Sequence changes in a minibinder against bacterial adenylate cyclase

The target is a bacterial adenylate cyclase: MPRNIEIKARVADLDALEARVAPLADAGPTPIAQDDSFFACPNGRLKLRAFSAEAGELIFYRRADSAGPKASHYVRSPSAAPDSLREALAQALGPAGRVVKQRRLYLVGRTRVHLDRVEGLGSFMELEVVLRDDEPEAAGVAEAQALMARLGIAPEQLVEGAYVDLLAAAAR

The starting binder has 73 residues: DDNHKYPGFRRVMPVDLEDGSQAELYYNAEAKIARFVSEYFMVDKDAKSIDEADRLFFKFLLENGKQPFFLDF

The two are predicted to dock like this:
Amino acid sequence: MPRNIEIKARVADLDALEARVAPLADAGPTPIAQDDSFFACPNGRLKLRAFSAEAGELIFYRRADSAGPKASHYVRSPSAAPDSLREALAQALGPAGRVVKQRRLYLVGRTRVHLDRVEGLGSFMELEVVLRDDEPEAAGVAEAQALMARLGIAPEQLVEGAYVDLLAAAAR
Amino acid sequence: DDNHKYPGFRRVMPVDLEDGSQAELYYNAEAKIARFVSEYFMVDKDAKSIDEADRLFFKFLLENGKQPFFLDF
């Protein structure tokens, strides 16, 4: 099972951050558009990720909300008809939010650096350090913190919630 | 120690891919060889260290259209 250390930070000037990321990167930028619809789910989180009218993926997962490193367990089920699946799940379970973002992906070693513009929230970055099988979580945390320092990401910029939760809080 | 699948190699990490498949990185520290494996490929690269093996692996995945899956919770 893959294990990742993930952190999320609010970023005031994403273009300035990208200028710092690009010289460090082994690869990128790769532009990615994501459109995630969430549904009420009693035993975890359930979302439908749409790539197009003919391609999407239903994802069930569990995790604790925290600013620190997280392990994730997920189940993925592809769909050739995401629009009708979205409607069915919304009617059956009830909608629980929608996150639309434009992402630019860079690779720095085994770390994925995501530069996100999130509709309704603004600009964020995420780091995802892929752990090795025999590696304690602390080693991945140290690697993430070292990269944060090189990129000028201060600890007070870190956020705990998922984008869908941050959107819900902003609407209140 | 369960490295019997490829003698001399140890599995470093699995990575779930966007297309629903899994890629794996193996490393042979004595031979200085990284091995990238999925049901669709097996590729060996010279790698002086496990850190270099990591970098080459993710670069290979991206350059060959094998985007890693990111949950984005």

All structures and outcomes here are computed predictions, and none has been checked by experiment.

Step 1. With D54→E in the binder's first helix, the modelled interface is about the same as in the starting design, which remains the parent (the best design so far). Glutamate reaches one methylene further than aspartate, but it still lies against target R110 and forms a salt bridge with target R132. Either acid appears to suit this basic patch.

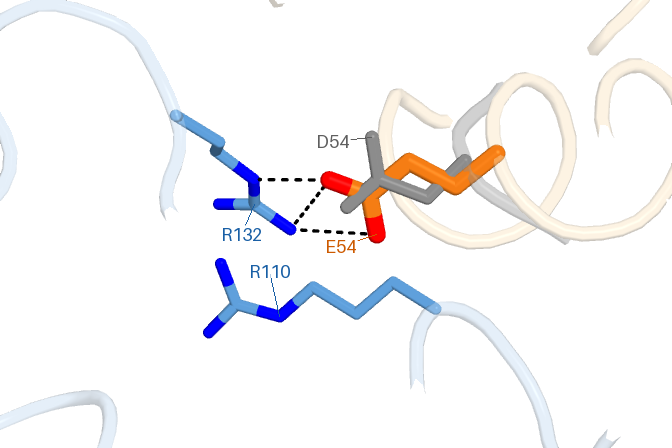
D54→E beside target R110 and R132, with the old side chain gray, the new one orange and the target's residues blue. The close-ups each come from a single predicted structure, whose polar contacts are dashed; the text follows the consensus of the predictions, so the two can differ.

Step 2. M13→Y/F73→L leaves the modelled interface at much the same level, and the parent is kept. In the binder's first strand, tyrosine covers target V130 and R132 as methionine did. At the C-terminus, leucine gives up the phenylalanine's contacts with target E6, R63 and K70 and settles against target Y61. Binder R10 also gains a salt bridge with target D134, but these rearrangements bring no net benefit.

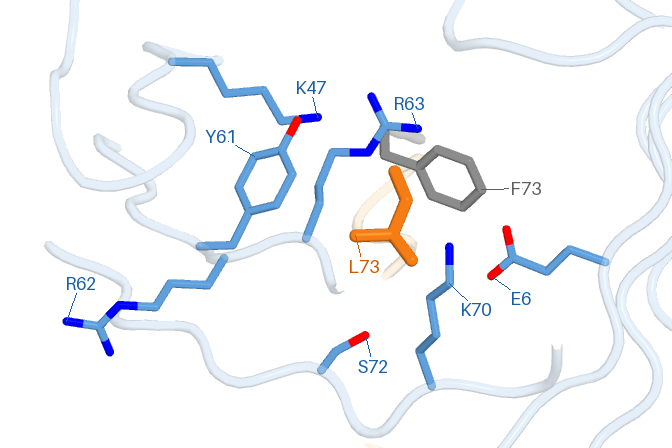
F73→L among target residues including E6, Y61, R63 and K70.

Step 3. After R11→I/D54→Q, the modelled interface deteriorates, and the pair is dropped. Isoleucine cannot replace the salt bridge from the binder's first strand to target D133. Glutamine in the helix reduces the salt bridge with target R132 to a hydrogen bond and loses contact with target R110. Lost charge pairing is the likely cause, although the cost cannot be divided between the changes.

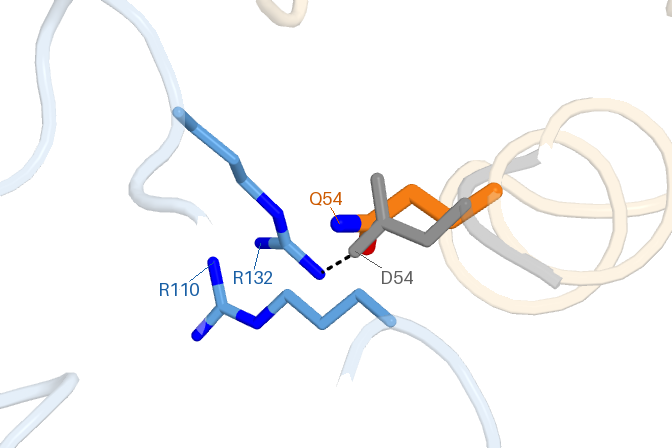
D54→Q next to target R110 and R132.

Step 4. D72→L, in the binder's C-terminal loop, causes the modelled interface to deteriorate. The aspartate forms salt bridges with target R49, K101 and R103, a hydrogen bond with target Q34 and a backbone hydrogen bond with target K47. Leucine keeps none of these and only grazes the site. A hydrocarbon side chain seems poorly matched to so much positive charge, and the parent retains D72.

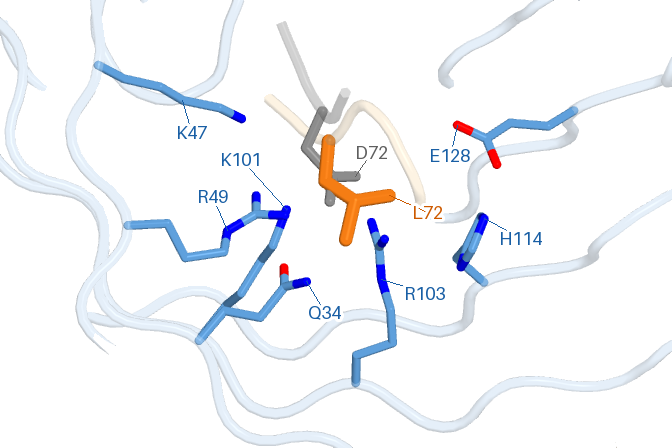
D72→L with surrounding target residues, including Q34, K47, R49, K101 and R103.

Step 5. With L17→M/F73→R, the modelled interface improves, and this design becomes the parent. Binder residue 17, in the first strand, keeps its backbone hydrogen bond to target R76, while neighbouring binder E18 gains contact with target F51. The terminal arginine trades the phenylalanine's contacts for backbone hydrogen bonds with target Y61 and R63 and also rests against Y61. A better anchored terminus may explain the gain, but this step alone does not separate the changes.

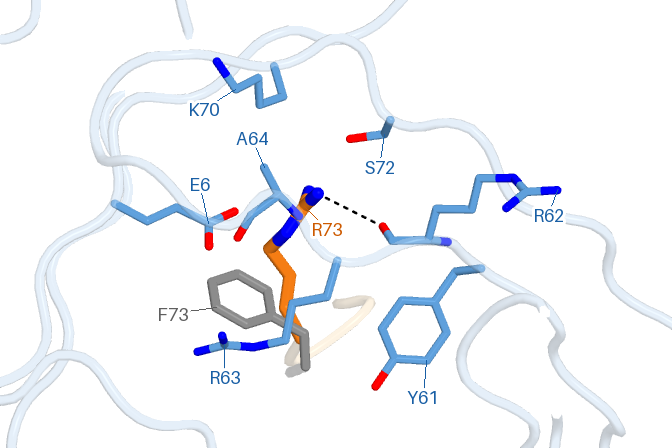
F73→R near target E6, Y61, R63, K70 and S72.

Step 6. Q67→M improves the modelled interface and is carried forward. The glutamine, in the loop after the binder's helix, only brushes target T30 and I32, whereas methionine sits against I32. A flexible nonpolar side chain probably suits this hydrophobic strand residue better than an amide does. The gain comes despite a lost contact between binder L62 and target T30.

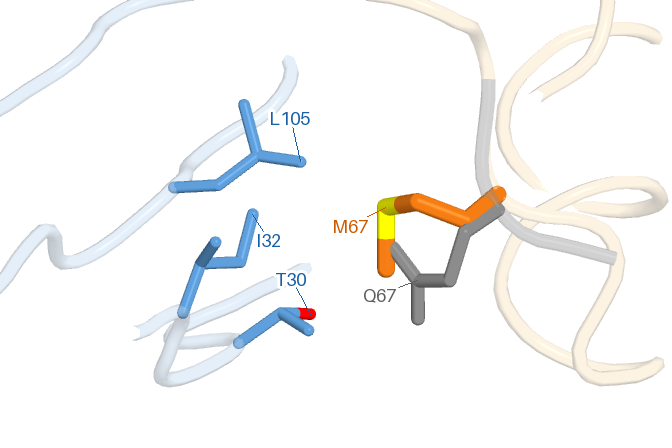
Q67→M alongside target T30, I32 and L105.

Step 7. V12→T makes no appreciable difference to the modelled interface, so valine stays. This residue in the binder's first strand forms a main-chain hydrogen bond with the backbone of target D133, which threonine preserves. Its contact with target R132 disappears, as does a salt bridge between binder R55 and target D26, suggesting that neither is critical.

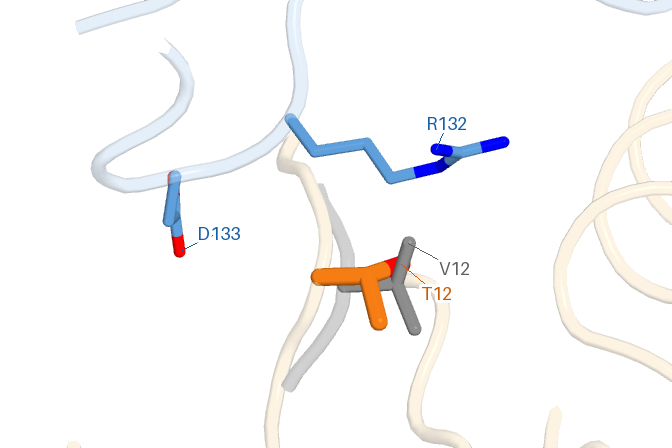
V12→T beside target R132 and D133.

Step 8. When D54→E/F69→Y is introduced, the modelled interface deteriorates, and the parent stands. Glutamate again keeps the contacts with target R110 and R132. In the binder's C-terminal loop, tyrosine still meets target Y74 and R76 but loses target I59. Since D54→E alone was neutral in step 1, albeit on an earlier parent, the tyrosine is the likelier cause. Its hydroxyl may shift the ring away from the nonpolar isoleucine.

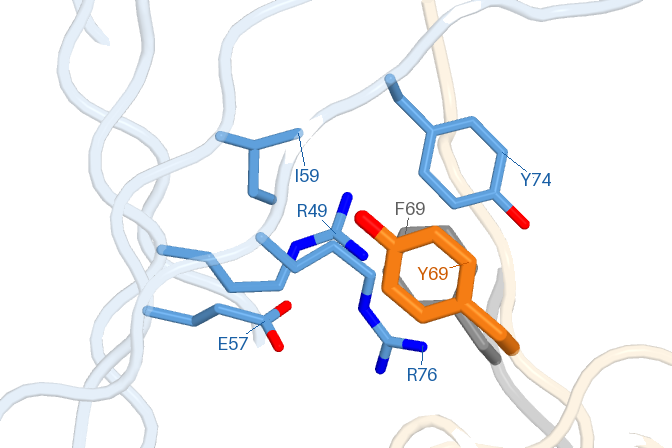
F69→Y with target R49, E57, I59, Y74 and R76.

Step 9. R11→I/L71→M/R73→M makes the modelled interface deteriorate sharply and is discarded. Binder position 11 again loses its salt bridge to target D133. In the current parent, R73 forms a salt bridge with target E6 and hydrogen bonds to the backbone of target K70 and A71, which methionine cannot reproduce. Binder M71 keeps the leucine's contacts and adds target I59. The lost polar interactions are thus a plausible explanation, though no change is isolated.

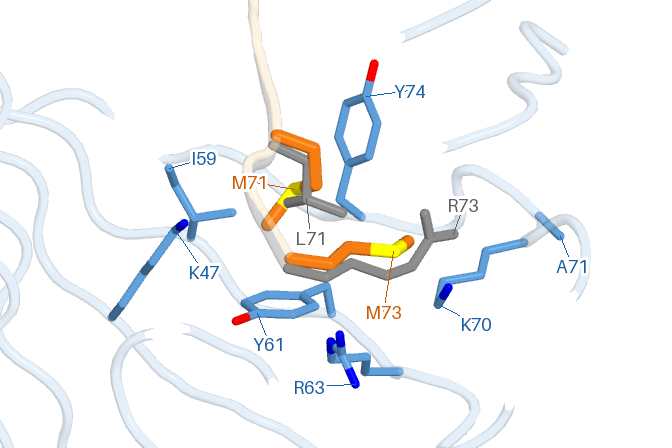
R73→M and L71→M among target K47, I59, Y61, R63, K70, A71 and Y74.

Step 10. With F69→L alone, the modelled interface deteriorates severely, and phenylalanine is retained. Like tyrosine, leucine stays against target Y74 and R76 but loses target I59. Backbone hydrogen bonds also vanish between binder L71 and target K47 and R49, and between binder E18 and target R76. The phenyl ring appears both to fill its own site and to hold the adjoining loop in position.

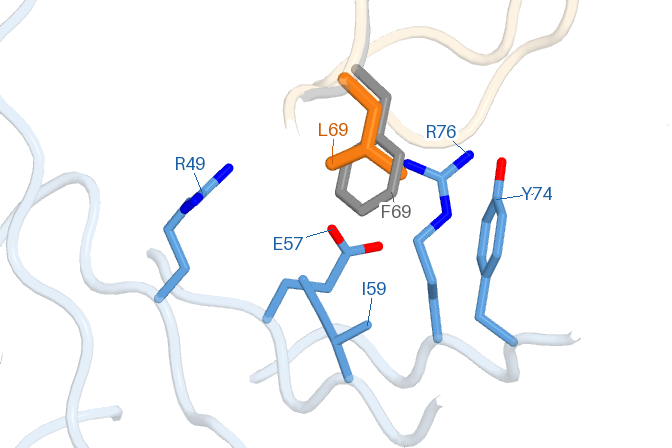
F69→L with target R49, E57, I59, Y74 and R76.

Step 11. Following F70→H in the same binder loop, the modelled interface deteriorates, and the change is not kept. Histidine preserves the backbone hydrogen bond to target R49 and the contact with target H114, and adds hydrogen bonds to target E126 and E128. However, it loses the phenylalanine's contacts with target L105 and R112. The new polar bonds apparently do not repay the loss of packing by the larger, nonpolar ring.

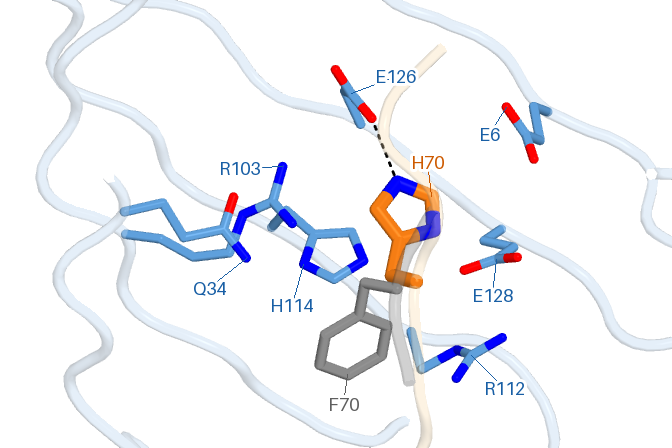
F70→H near target residues including R112, H114, E126 and E128.

Step 12. D51→W/D72→H produces a large deterioration in the modelled interface, leaving the parent in place. Tryptophan in the binder's helix removes a salt bridge with target R132 and, for all its bulk, makes little contact. Histidine in the loop loses the salt bridges to target R49, K101 and R103 and the hydrogen bonds to target Q34 and K47. Both changes take an acid away from basic partners, so both may contribute.

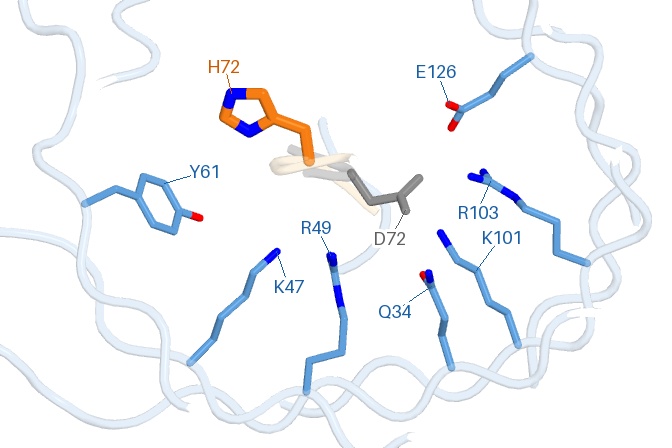
D72→H among target residues including Q34, K47, R49, K101 and R103.

Step 13. With D54→S/R55→V/F58→Y, all in the binder's helix, the modelled interface deteriorates steeply, and none is adopted. Serine is short and uncharged, losing the salt bridge to target R132 and most contact with target R110. Valine remains against target D26 and G109 but cannot pair with the aspartate's charge. Tyrosine keeps target L107 and V130 while losing R110. The combined loosening around the target's arginines may account for the result.

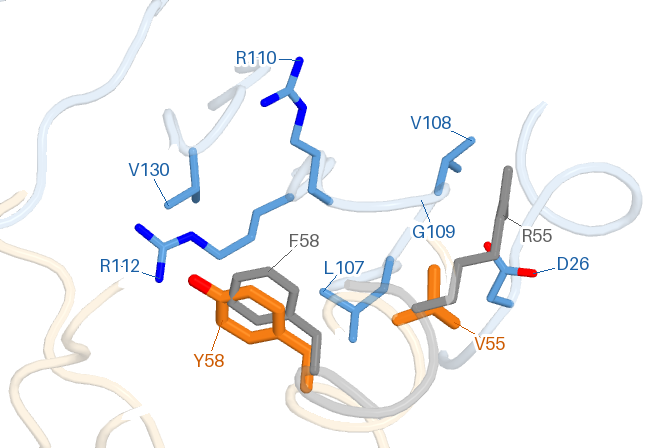
F58→Y and R55→V facing target residues including D26, L107, G109, R110 and V130.

Step 14. After V12→I, the modelled interface is essentially unchanged, and the parent is kept. Isoleucine reproduces both the contact with target R132 and the main-chain hydrogen bond with target D133. Together with step 7, this suggests that the position works mainly through its backbone. All the residues tried here are β-branched and favor strands, so tolerance of other shapes is unknown.

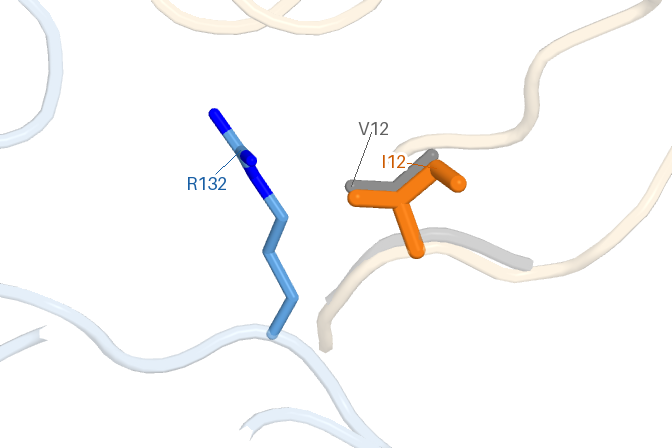
V12→I next to target R132.

Step 15. D72→S causes the modelled interface to deteriorate greatly and is rejected. Serine makes a hydrogen bond to target R103, but the aspartate's salt bridges and its bonds to target Q34 and K47 are gone. A small polar residue therefore does not restore what leucine and histidine also lacked. The site seems to call for negative charge, even with the acidic target E126 nearby.

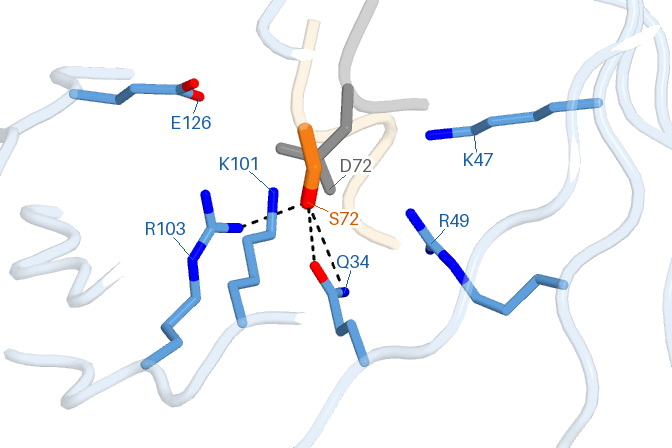
D72→S with target Q34, K47, R49, K101, R103 and E126.

Step 16. With N3→R/D54→E/F58→L, the modelled interface improves, giving a new parent. Binder E54 now forms a salt bridge with target R110 as well as R132, and leucine retains the phenylalanine's contacts with target L107, R110 and V130. Binder K59 gains a hydrogen bond to the backbone of target D26, while binder position 3, in a loop, has no stable target contact before or after. Because D54→E alone was neutral, the smaller leucine may give the glutamate room to engage R110, but the gain can be assigned only to the set.

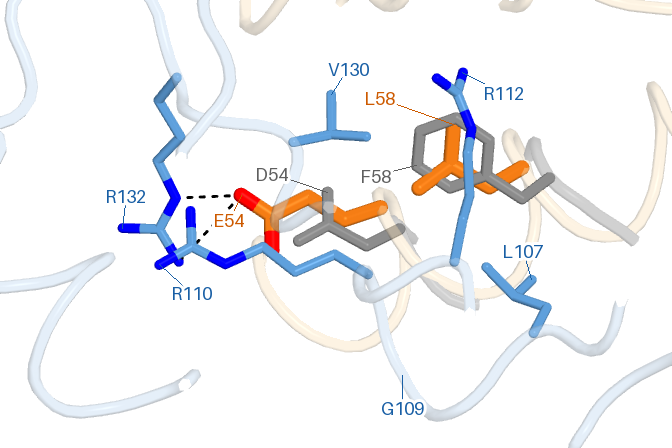
F58→L and D54→E against target L107, G109, R110, R112, V130 and R132.

Step 17. The reversion M17→L leaves the modelled interface about level, and methionine stays in the parent. Either residue makes the backbone hydrogen bond to target R76, so the choice between these side chains seems to matter little. This points to F73→R as the more probable source of the improvement in step 5.

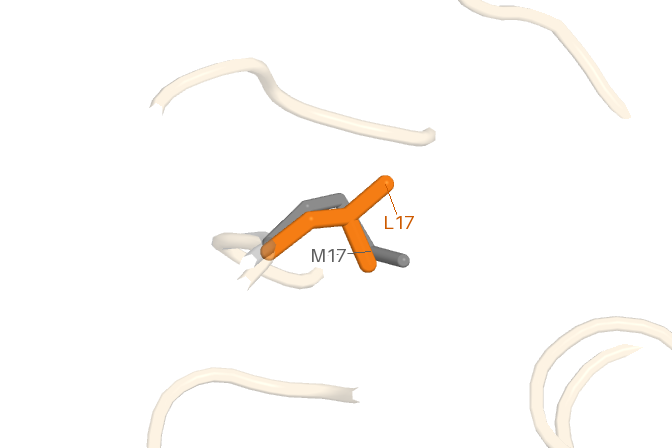
M17→L, with no target residue close enough to be drawn.

Step 18. When L71→Q is made in the binder's C-terminal loop, the modelled interface deteriorates sharply, and leucine is retained. Glutamine keeps the backbone hydrogen bonds to target K47 and R49 and the contact with target Y61, but loses target Y74. On either side, binder F70 loses target L105 and R112, and binder D72 loses its hydrogen bond to target Q34. Leucine lodged against the target's tyrosines probably steadies this whole stretch.

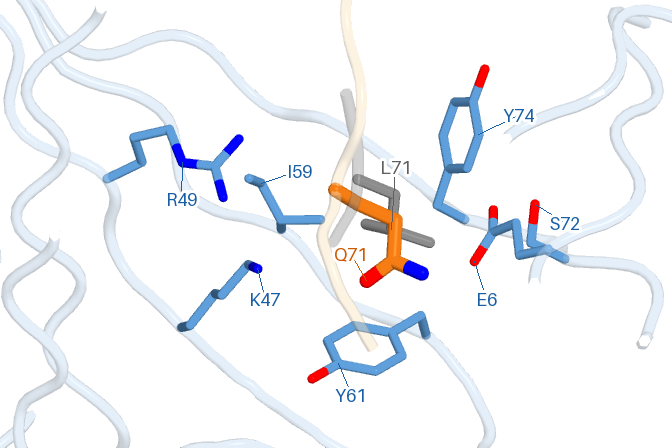
L71→Q among target residues including K47, R49, Y61 and Y74.

The best design overall comes from step 16 and carries N3→R/L17→M/D54→E/F58→L/Q67→M/F73→R. Its modelled interface is greatly improved over the start and is predicted with confidence.

Its sequence is: DDRHKYPGFRRVMPVDMEDGSQAELYYNAEAKIARFVSEYFMVDKDAKSIDEAERLFLKFLLENGKMPFFLDR

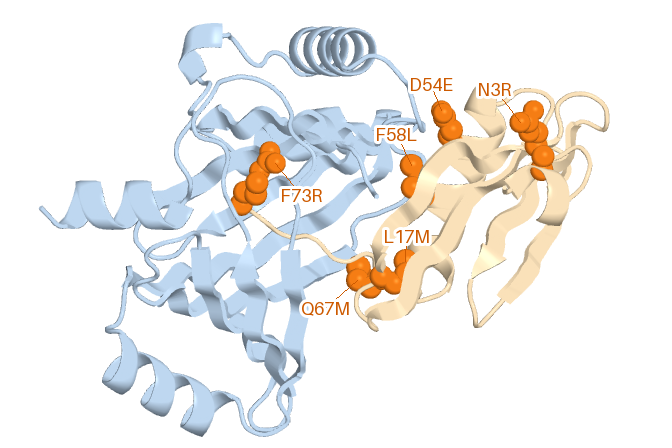
The final complex, with the target pale blue, the binder pale orange and the side chains that differ from the start shown as orange spheres.

The predictions favor a binder whose C-terminal loop lies across the target's strands with closely matched side chains. Binder position 72 does best with aspartate, facing target R49, K101 and R103. Just before it, the models prefer phenylalanine at 69 against target I59, Y74 and R76, phenylalanine at 70 against target L105, R112 and H114, and leucine at 71 against target Y61 and Y74. Methionine at binder position 67 adds nonpolar contact with target I32, and arginine at 73 appears to secure the terminus near target E6.

In the binder's helix, the predictions favor acids at 51 and 54 opposite the basic patch of target R110 and R132, with a nonpolar residue at 58. The best design pairs E54 with L58. In the binder's first strand, they favor keeping R11 opposite target D133, although the evidence for these helix and strand charges comes from combined changes. Binder positions 12, 13 and 17 tolerate the substitutions tried.

The models argue against removing the binder's paired charges, above all D72, against polar replacements at 70 or 71, and against shrinking or hydroxylating the side chain at 69. In this loop, even a modest change can cost the neighbouring residues their predicted contacts.